Designing a minibinder against a Flavobacteriaceae histidine kinase

The target is a histidine kinase from Flavobacteriaceae, possibly just one domain of it.

Target sequence: MENNHTTLSRPRKIEKLHWHIQHWKSDLQFLEDEIIFVEQLLNSNIFESNKSGMSDKLEDYLTRLATFNDRKTKVRLLISKHENQLGTVMESTNDNVITDFHHRHDDLELEVLDCTDNFKSLKAEIFNFVSGILKNRKSNTD

Starting binder: MESRRDREDRERFEELKEHYEFWRKVSRESGNGDLEPIFDYLMRSFERYSEFAPRYRDEFRELLR

A model of the two together, with the target as the first chain:
Amino acid sequence: MENNHTTLSRPRKIEKLHWHIQHWKSDLQFLEDEIIFVEQLLNSNIFESNKSGMSDKLEDYLTRLATFNDRKTKVRLLISKHENQLGTVMESTNDNVITDFHHRHDDLELEVLDCTDNFKSLKAEIFNFVSGILKNRKSNTD
Amino acid sequence: MESRRDREDRERFEELKEHYEFWRKVSRESGNGDLEPIFDYLMRSFERYSEFAPRYRDEFRELLR
Repeated sequence: MENNHTTLSRPRKIEKLHWHIQHWKSDLQFLEDEIIFVEQLLNSNIFESNKSGMSDKLEDYLTRLATFNDRKTKVRLLISKHENQLGTVMESTNDNVITDFHHRHDDLELEVLDCTDNFKSLKAEIFNFVSGILKNRKSNTD
Repeated sequence: MESRRDREDRERFEELKEHYEFWRKVSRESGNGDLEPIFDYLMRSFERYSEFAPRYRDEFRELLR
């Protein structure tokens, strides 16, 4: 099998890994913006007059959101570490180093997907909770 | 590669549009009083998103009219 200058499979594979990493960073930035929105929603004056029965549910959501934000921060740090390790892989001729990096890349991709999916589920719960409160506050006819 | 980015940008736009449509429906059904901060936040979220996917800026602004 010849090795000629028009075969760019390894540089193209590394460029693809770099592109995935940049995309994950963008996904996490969007997720961070959404977390700020949901925090502002839960801390809004919507809840000021209805403290007693709602207080436990609201506190539960705020705790779950804070726990999720901690997880998101850990994933962001994993992405940053992974990006730094790509430089070492680019310079390596050791197949084990390259293979180990690809395994970590696949694991991290799954972690990012799981992170975004878990937030989507929590967000849906919170949106339904808040919408129910707003509908009940207006309701004279339910 | 370019197709993947376009798909993901479209998916993010559709998610913001779904949020807006959800809260607009809630506003109509519940009588609006406390929803202004939610719409303000959705506008700020969209403005930040349009820095990443400017092709959808006009579509989202039309939705808000």

Every structure and binding change here is a computer prediction, not a measurement.

What happens when the binder's arginine 12 goes to methionine, leucine 16 to isoleucine and valine 26 to proline? All sit in its first helix. Arg12 bonds to the target's Ser26 and Asp27 and shares target Phe30 with Leu16, while Val26 touches target Leu134.

Result: Predicted binding is weaker, with no reliable pose. Methionine cannot form a salt bridge and proline disrupts helices, so either could contribute. The starting binder remains the working design.

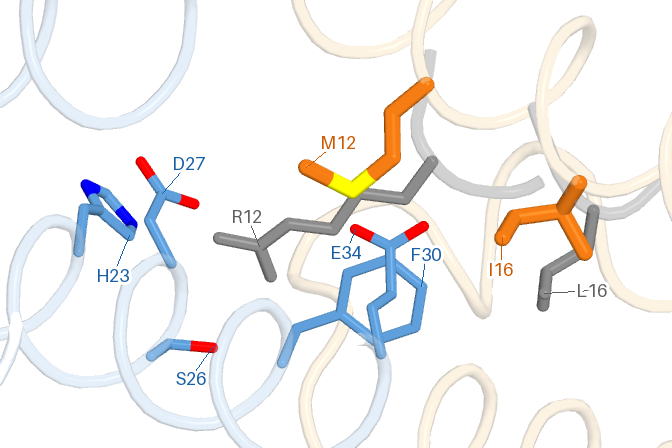
Arginine 12 to methionine and leucine 16 to isoleucine near target Ser26, Asp27 and Phe30, with old side chains gray, new ones orange and target residues blue. Each close-up shows one of several predicted models, with close polar atoms joined by dashes; some don't hold up in repeat predictions, and the text doesn't count them.

What about glutamate 8 to glutamine with aspartate 34 to valine? Glu8 hydrogen-bonds to the target's His23, while Asp34, in the binder's loop, has no lasting partner.

Result: Predicted binding is essentially unchanged, and neither swap is kept. Gln8 only grazes target His23, and Val34 meets target Ile46 and Leu134, perhaps offsetting the lost bond.

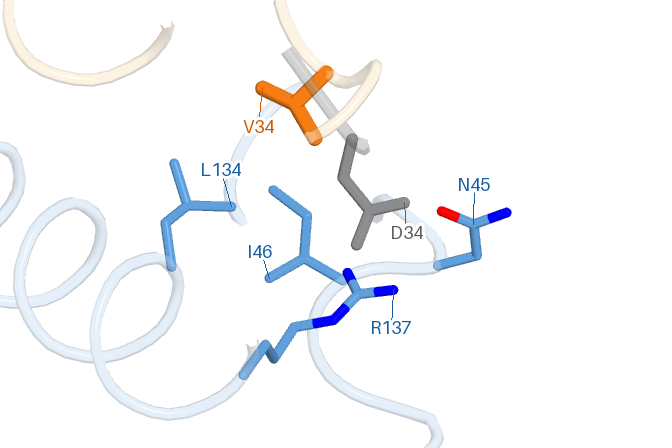
Aspartate 34 to valine near target Ile46 and Leu134.

Does serine 45 to valine matter? This second-helix serine makes no consistent contact with the target.

Result: The modelled interaction holds level, so serine stays. Val45 reaches the target's Phe30, but an added contact need not bring a gain.

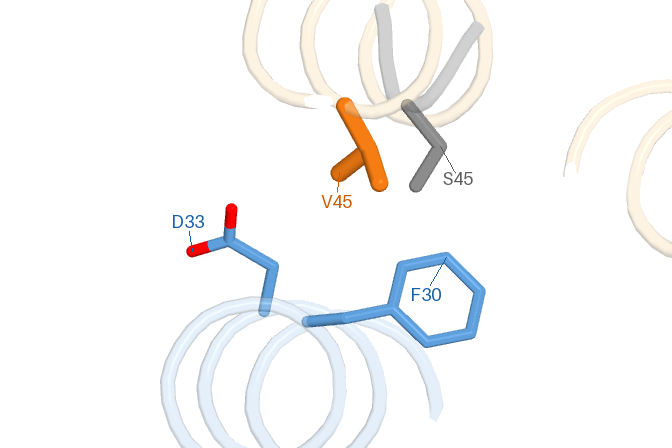
Serine 45 to valine beside target Phe30 and Asp33.

How do arginine 5 to glutamine, arginine 12 to methionine and aspartate 34 to phenylalanine fare? Arg5 lies against the target's Trp19, Arg12 pairs with its Asp27, and Asp34 is unengaged.

Result: The design underperforms in silico and finds no convincing pose. Losing Arg12 is a plausible cause, though the other swaps could share the blame.

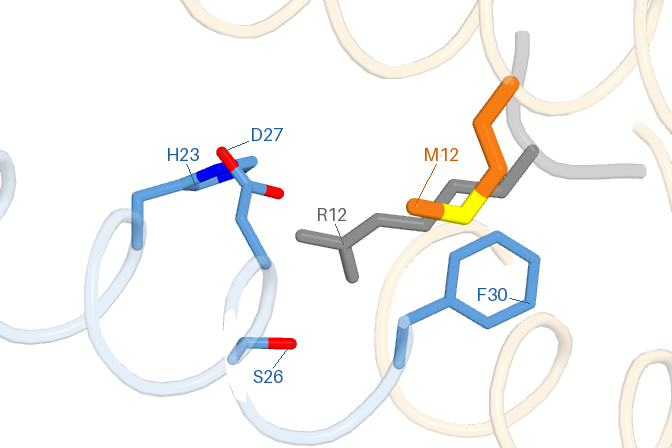
Arginine 12 to methionine near target Ser26, Asp27 and Phe30.

What comes of arginine 48 to tyrosine with tyrosine 49 to phenylalanine? In the second helix, Arg48 forms a salt bridge with the target's Asp33, and Tyr49 rests on its Phe30.

Result: The pair is predicted to impair binding, and the pose is uncertain. Phenylalanine preserves the ring at 49, which makes the lost charge at 48 the likelier explanation.

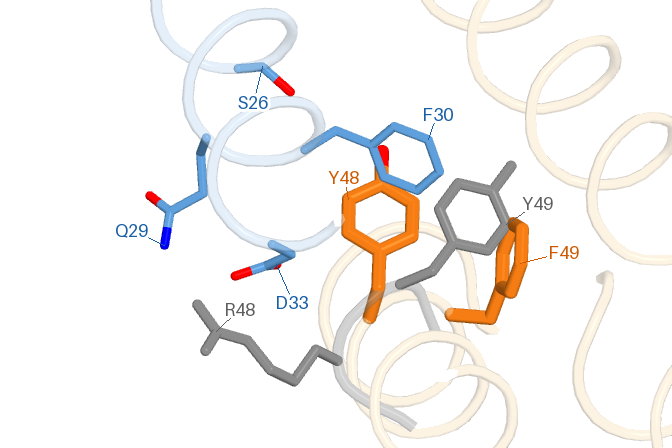
Arginine 48 to tyrosine and tyrosine 49 to phenylalanine, overlaid on the earlier pose near target Phe30 and Asp33.

What if arginine 4 goes to tyrosine, glutamate 8 to glutamine and tyrosine 41 to tryptophan? Arg4 has no regular partner, Glu8 bonds to the target's His23, and Tyr41, in the second helix, leans on its Phe37.

Result: This binder is predicted to bind more tightly and becomes the working design. Tyr4 meets the target's His20 and Trp24, Gln8 makes only glancing contact, and Trp41 covers target Glu34 as well as Phe37. The added ring surface may help, but no swap can take sole credit.

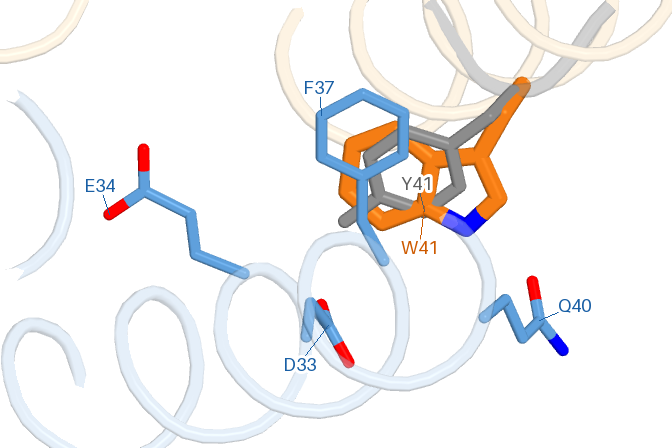
Tyrosine 41 to tryptophan beside target Glu34 and Phe37.

How does the binder respond to arginine 12 to leucine and arginine 28 to tyrosine? Arg12 engages the target's Ser26, Asp27 and Phe30, whereas Arg28 just brushes its Lys138.

Result: The modelled interaction gets weaker, without a dependable pose. Leucine, like methionine, offers nothing to a hydroxyl or carboxylate, which again points to Arg12 without proving it.

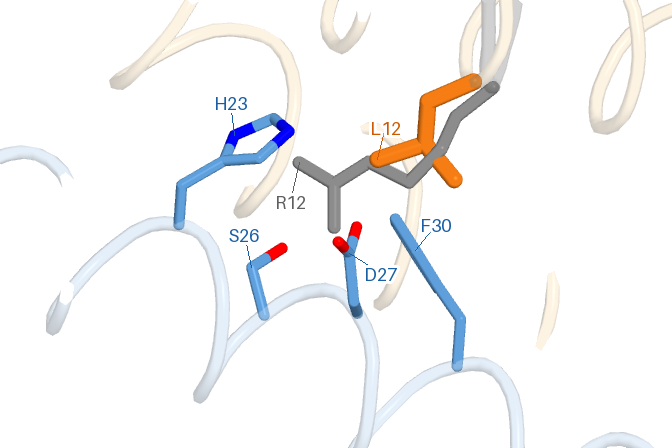
Arginine 12 to leucine near target Ser26, Asp27 and Phe30.

What does proline 37 to isoleucine do? The proline sits early in the second helix, with no stable target contact.

Result: The swap is predicted to improve binding and joins the working design. Ile37 settles against the target's Gln40, although binder Tyr4 loses target Trp24 and binder Arg5 loses a bond to target His23. The new packing probably helps, as might replacing proline in a helix.

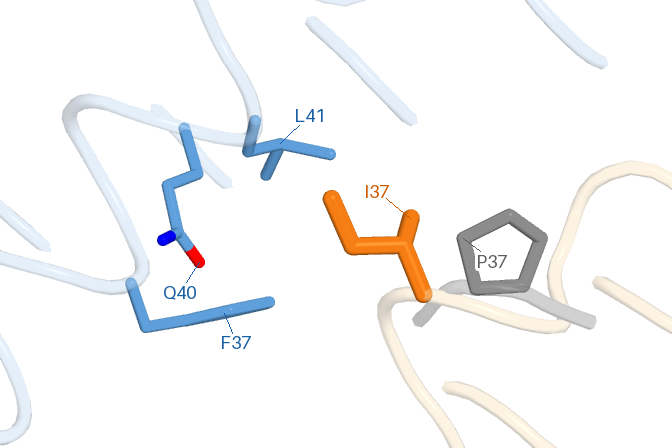
Proline 37 to isoleucine near target Phe37, Gln40 and Leu41.

What about glutamine 8 to glutamate with tryptophan 41 to alanine? Gln8 now hydrogen-bonds to the target's His23 backbone and Asp27, and Trp41 spans its Glu34, Phe37 and Phe127.

Result: Predicted binding is weaker. The pose moves, Ala41 touches nothing consistently, Glu8 makes only faint contact, and binder Glu15 loses its salt bridge to target Lys123. Removing the large ring probably costs packing, and Glu8 may be repelled by target Asp27.

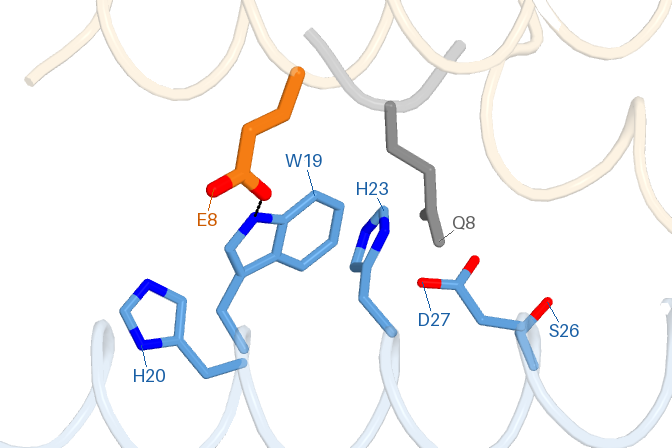
Glutamine 8 to glutamate near target His20, His23 and Asp27.

How does phenylalanine 22 to methionine compare? This first-helix ring lies against the target's Phe127 and Ser131.

Result: The design is predicted to bind more weakly, so Phe22 stays. Met22 keeps target Phe127 but loses Ser131, suggesting that a flat ring fits this surface better than a flexible chain.

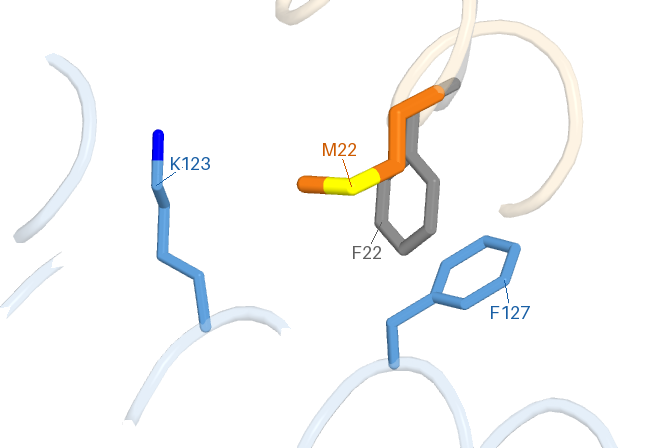
Phenylalanine 22 to methionine near target Lys123 and Phe127, with the old binder overlaid on the new pose.

What follows from arginine 12 to tyrosine, isoleucine 37 to glutamine and tryptophan 41 to valine? Arg12 holds the target's Ser26, Asp27 and Phe30, Ile37 touches its Gln40, and Trp41 covers its Glu34, Phe37 and Phe127.

Result: Predicted binding is far weaker, and no trustworthy pose emerges. A salt bridge and hydrophobic bulk disappear together, so their effects cannot be separated.

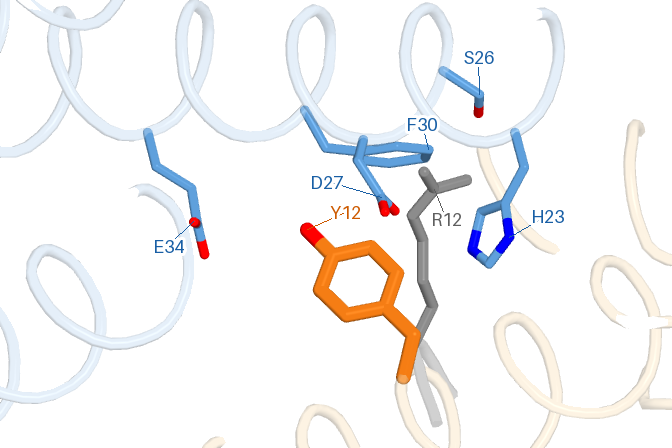
Arginine 12 to tyrosine, overlaid on the earlier pose near target Ser26, Asp27 and Phe30.

What happens with leucine 35 to aspartate and phenylalanine 52 to tryptophan? Leu35, in the loop, touches the target's Leu134, while Phe52, in the second helix, has no steady partner.

Result: The pair outperforms in silico by a wide margin and enters the working design. Trp52 lies across the target's Gln22, His23 and Ser26, while Asp35 merely skims its Ile46. Tryptophan's longer reach is the likelier source of the gain, though neither swap is tested alone.

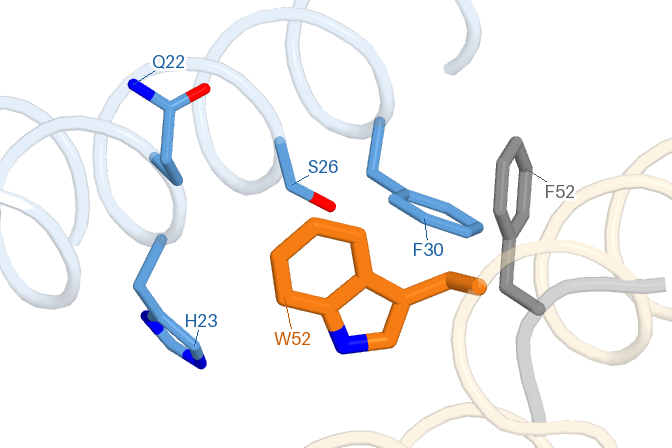
Phenylalanine 52 to tryptophan beside target Gln22, His23 and Ser26.

How about glutamate 15 to threonine, tryptophan 41 to tyrosine and serine 45 to valine? Glu15 pairs with the target's Lys123 but sits near its like-charged Glu34. Trp41 covers target Glu34, Phe37 and Phe127, and Ser45 grazes target Phe30.

Result: The modelled interaction gets weaker. In a shifted pose, Thr15 meets the target's Phe30 and Glu34, Tyr41 its Asp33, Ile36 and Phe37, and Val45 its Asp33. These contacts apparently cannot replace the salt bridge and the tryptophan's reach.

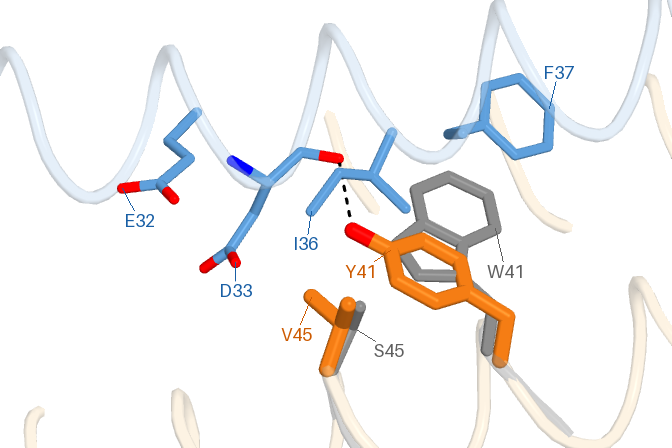
Tryptophan 41 to tyrosine and serine 45 to valine near target Asp33, Ile36 and Phe37, with the old binder overlaid on the new pose.

What does tryptophan 41 to tyrosine do alone? The tryptophan links Glu34 and Phe37 on one target helix with Phe127 on another.

Result: The binder is predicted to bind much more weakly. Tyr41 keeps target Phe37 and hydrogen-bonds to target Glu34, but loses Phe127. This isolates tryptophan's value and suggests that its broad ring counts for more than the new bond.

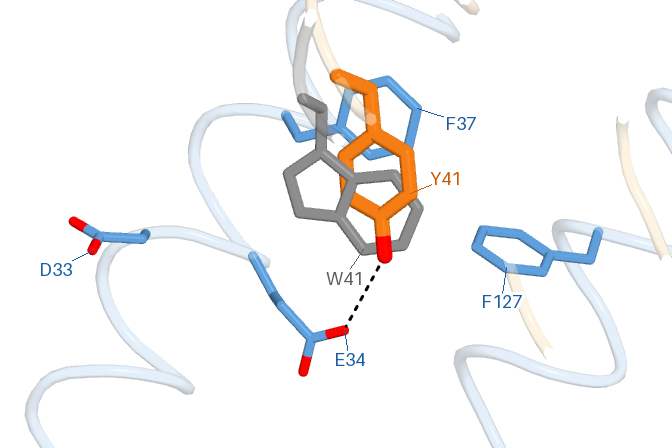
Tryptophan 41 to tyrosine among target Glu34, Phe37 and Phe127.

What if lysine 25 to glutamate and isoleucine 38 to phenylalanine accompany tryptophan 41 to tyrosine? Lys25 has no fixed partner, while Ile38 sits on the target's Phe37 and Leu41, beside Trp41's patch.

Result: The design underperforms badly in silico. Glu25 gains a salt bridge to target Lys138, but the pose slides, leaving Phe38 unengaged and Tyr41 just brushing target Gln40. Losing tryptophan could explain the drop, and Phe38 may be too bulky.

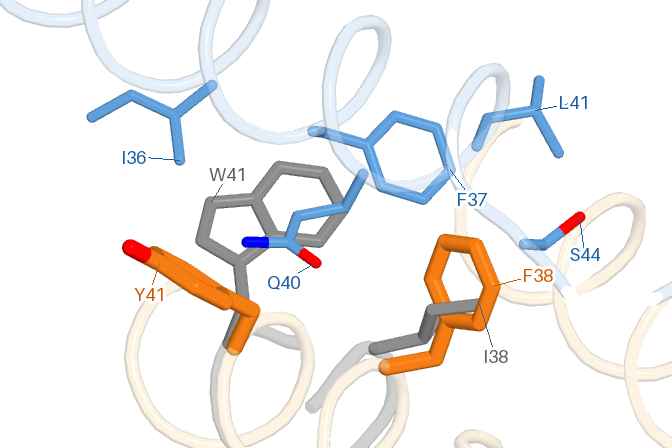
Tryptophan 41 to tyrosine and isoleucine 38 to phenylalanine near target Phe37, Gln40 and Leu41, with the old binder overlaid on the new pose.

How do tyrosine 4 to leucine, leucine 42 to phenylalanine and serine 45 to valine play out? Tyr4 rests on the target's Trp19 and His20, Leu42 has no lasting target contact, and Ser45 skims target Phe30.

Result: Together they are predicted to impair binding severely. Val45 meets target Phe30, but neither Leu4 nor Phe42 engages the target. Valine was neutral earlier, so suspicion falls on the lost ring at 4 or crowding at 42.

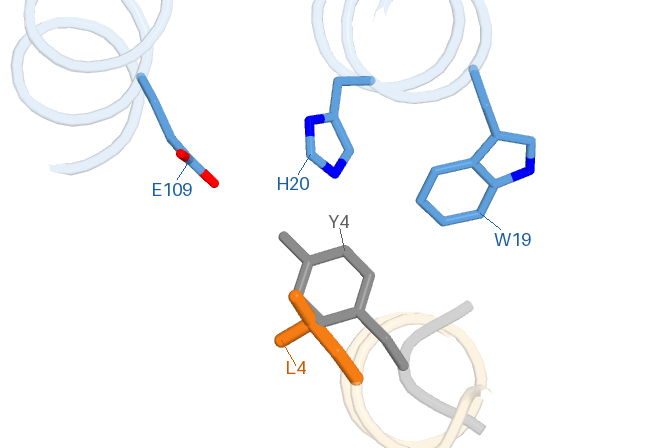
Tyrosine 4 to leucine near target Trp19 and His20.

What about glutamine 8 to arginine, tryptophan 41 to tyrosine and tryptophan 52 to leucine? Gln8 touches the target's Trp19 and His23, Trp41 its Glu34, Phe37 and Phe127, and Trp52 its Gln22, His23 and Ser26.

Result: Predicted binding falls sharply. Arg8 forms a salt bridge with target Asp27, but Tyr41 retains only target Phe37 and Leu52 loses contact. The swap at 41 is damaging alone, so the cost at 52 remains unclear.

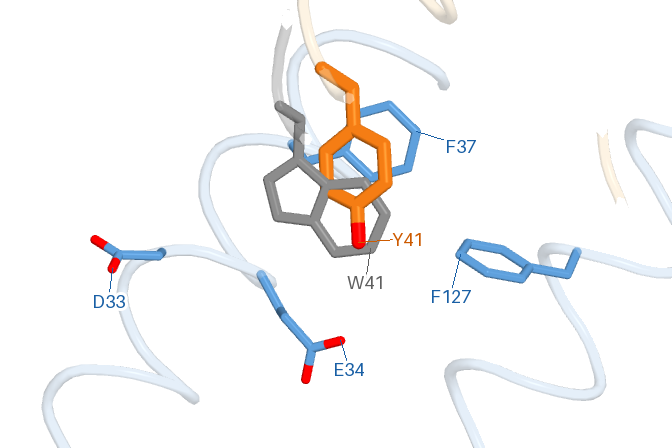
Tryptophan 41 to tyrosine near target Glu34, Phe37 and Phe127.

What comes of glutamate 29 to leucine with tryptophan 41 to tyrosine? Glu29, late in the first helix, forms a salt bridge with the target's Lys135, and Trp41 spans its Glu34, Phe37 and Phe127.

Result: The modelled interaction gets far weaker, with no credible pose. Losing the salt bridge may compound the loss of tryptophan.

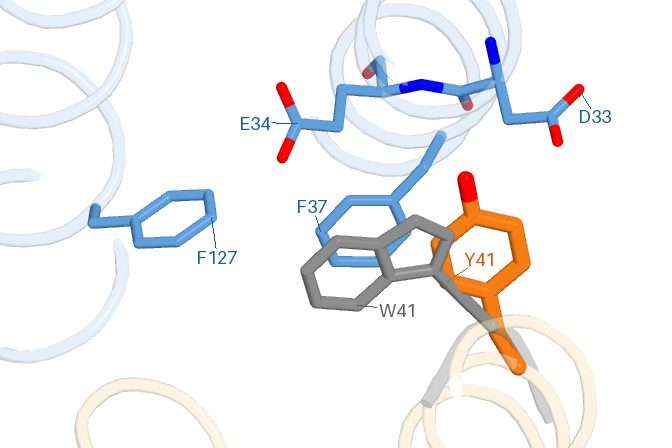
Tryptophan 41 to tyrosine, overlaid on the earlier pose near target Glu34, Phe37 and Phe127.

And how does glutamate 29 to leucine fare with tyrosine 49 to asparagine? Glu29 pairs with the target's Lys135, and Tyr49 lies on its Phe30.

Result: This design is predicted to bind far more weakly. The binder repositions, with Leu29 against target Leu134 and Asn49 only grazing target Phe30 and Asp33. The missing charge pair, the missing ring or both could be responsible.

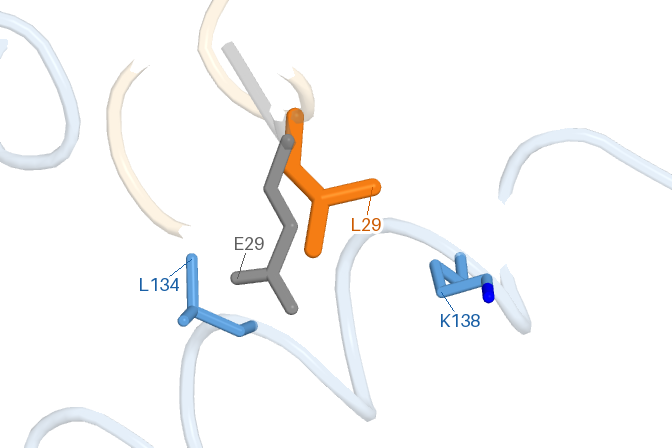
Glutamate 29 to leucine near target Leu134 and Lys138, with the old binder overlaid on the new pose.

The best design overall carries Tyr4, Gln8, Asp35, Ile37, Trp41 and Trp52. It is predicted to bind far more tightly than the starting binder, with a confidently modelled interface.

Final binder: MESYRDRQDRERFEELKEHYEFWRKVSRESGNGDDEIIFDWLMRSFERYSEWAPRYRDEFRELLR

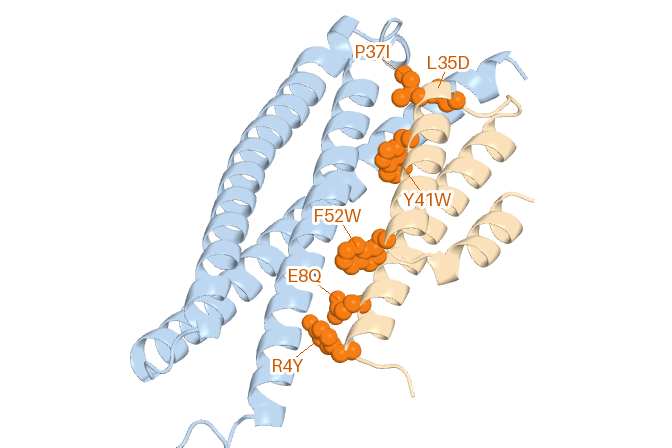
The final complex, with the target pale blue, the binder pale orange and the changed side chains as orange spheres.

The predictions favor broad rings and hydrophobic side chains over the target's Phe37, Leu41 and Phe127. The best-isolated preferences in the binder are tryptophan over tyrosine at 41, phenylalanine over methionine at 22 and isoleucine over proline at 37. Binder His19, Trp23 and Ile38 complete that patch. With less direct evidence, the predictions also favor Tyr4 against the target's Trp19 and His20, Tyr49 against its Phe30, and Trp52 across its Gln22, His23 and Ser26.

Around this packing, they favor complementary charges: binder Arg12 with target Asp27, Glu15 with Lys123, Glu29 with Lys135 and Arg48 with Asp33. Every design removing one of these is predicted to bind more weakly, though always alongside other swaps. The changes to avoid, by these predictions, are shrinking the contacting rings, neutralizing the paired charges and, probably, putting proline within a helix. An extra hydrogen bond or salt bridge does not make up for losing Trp41 in any modelled design.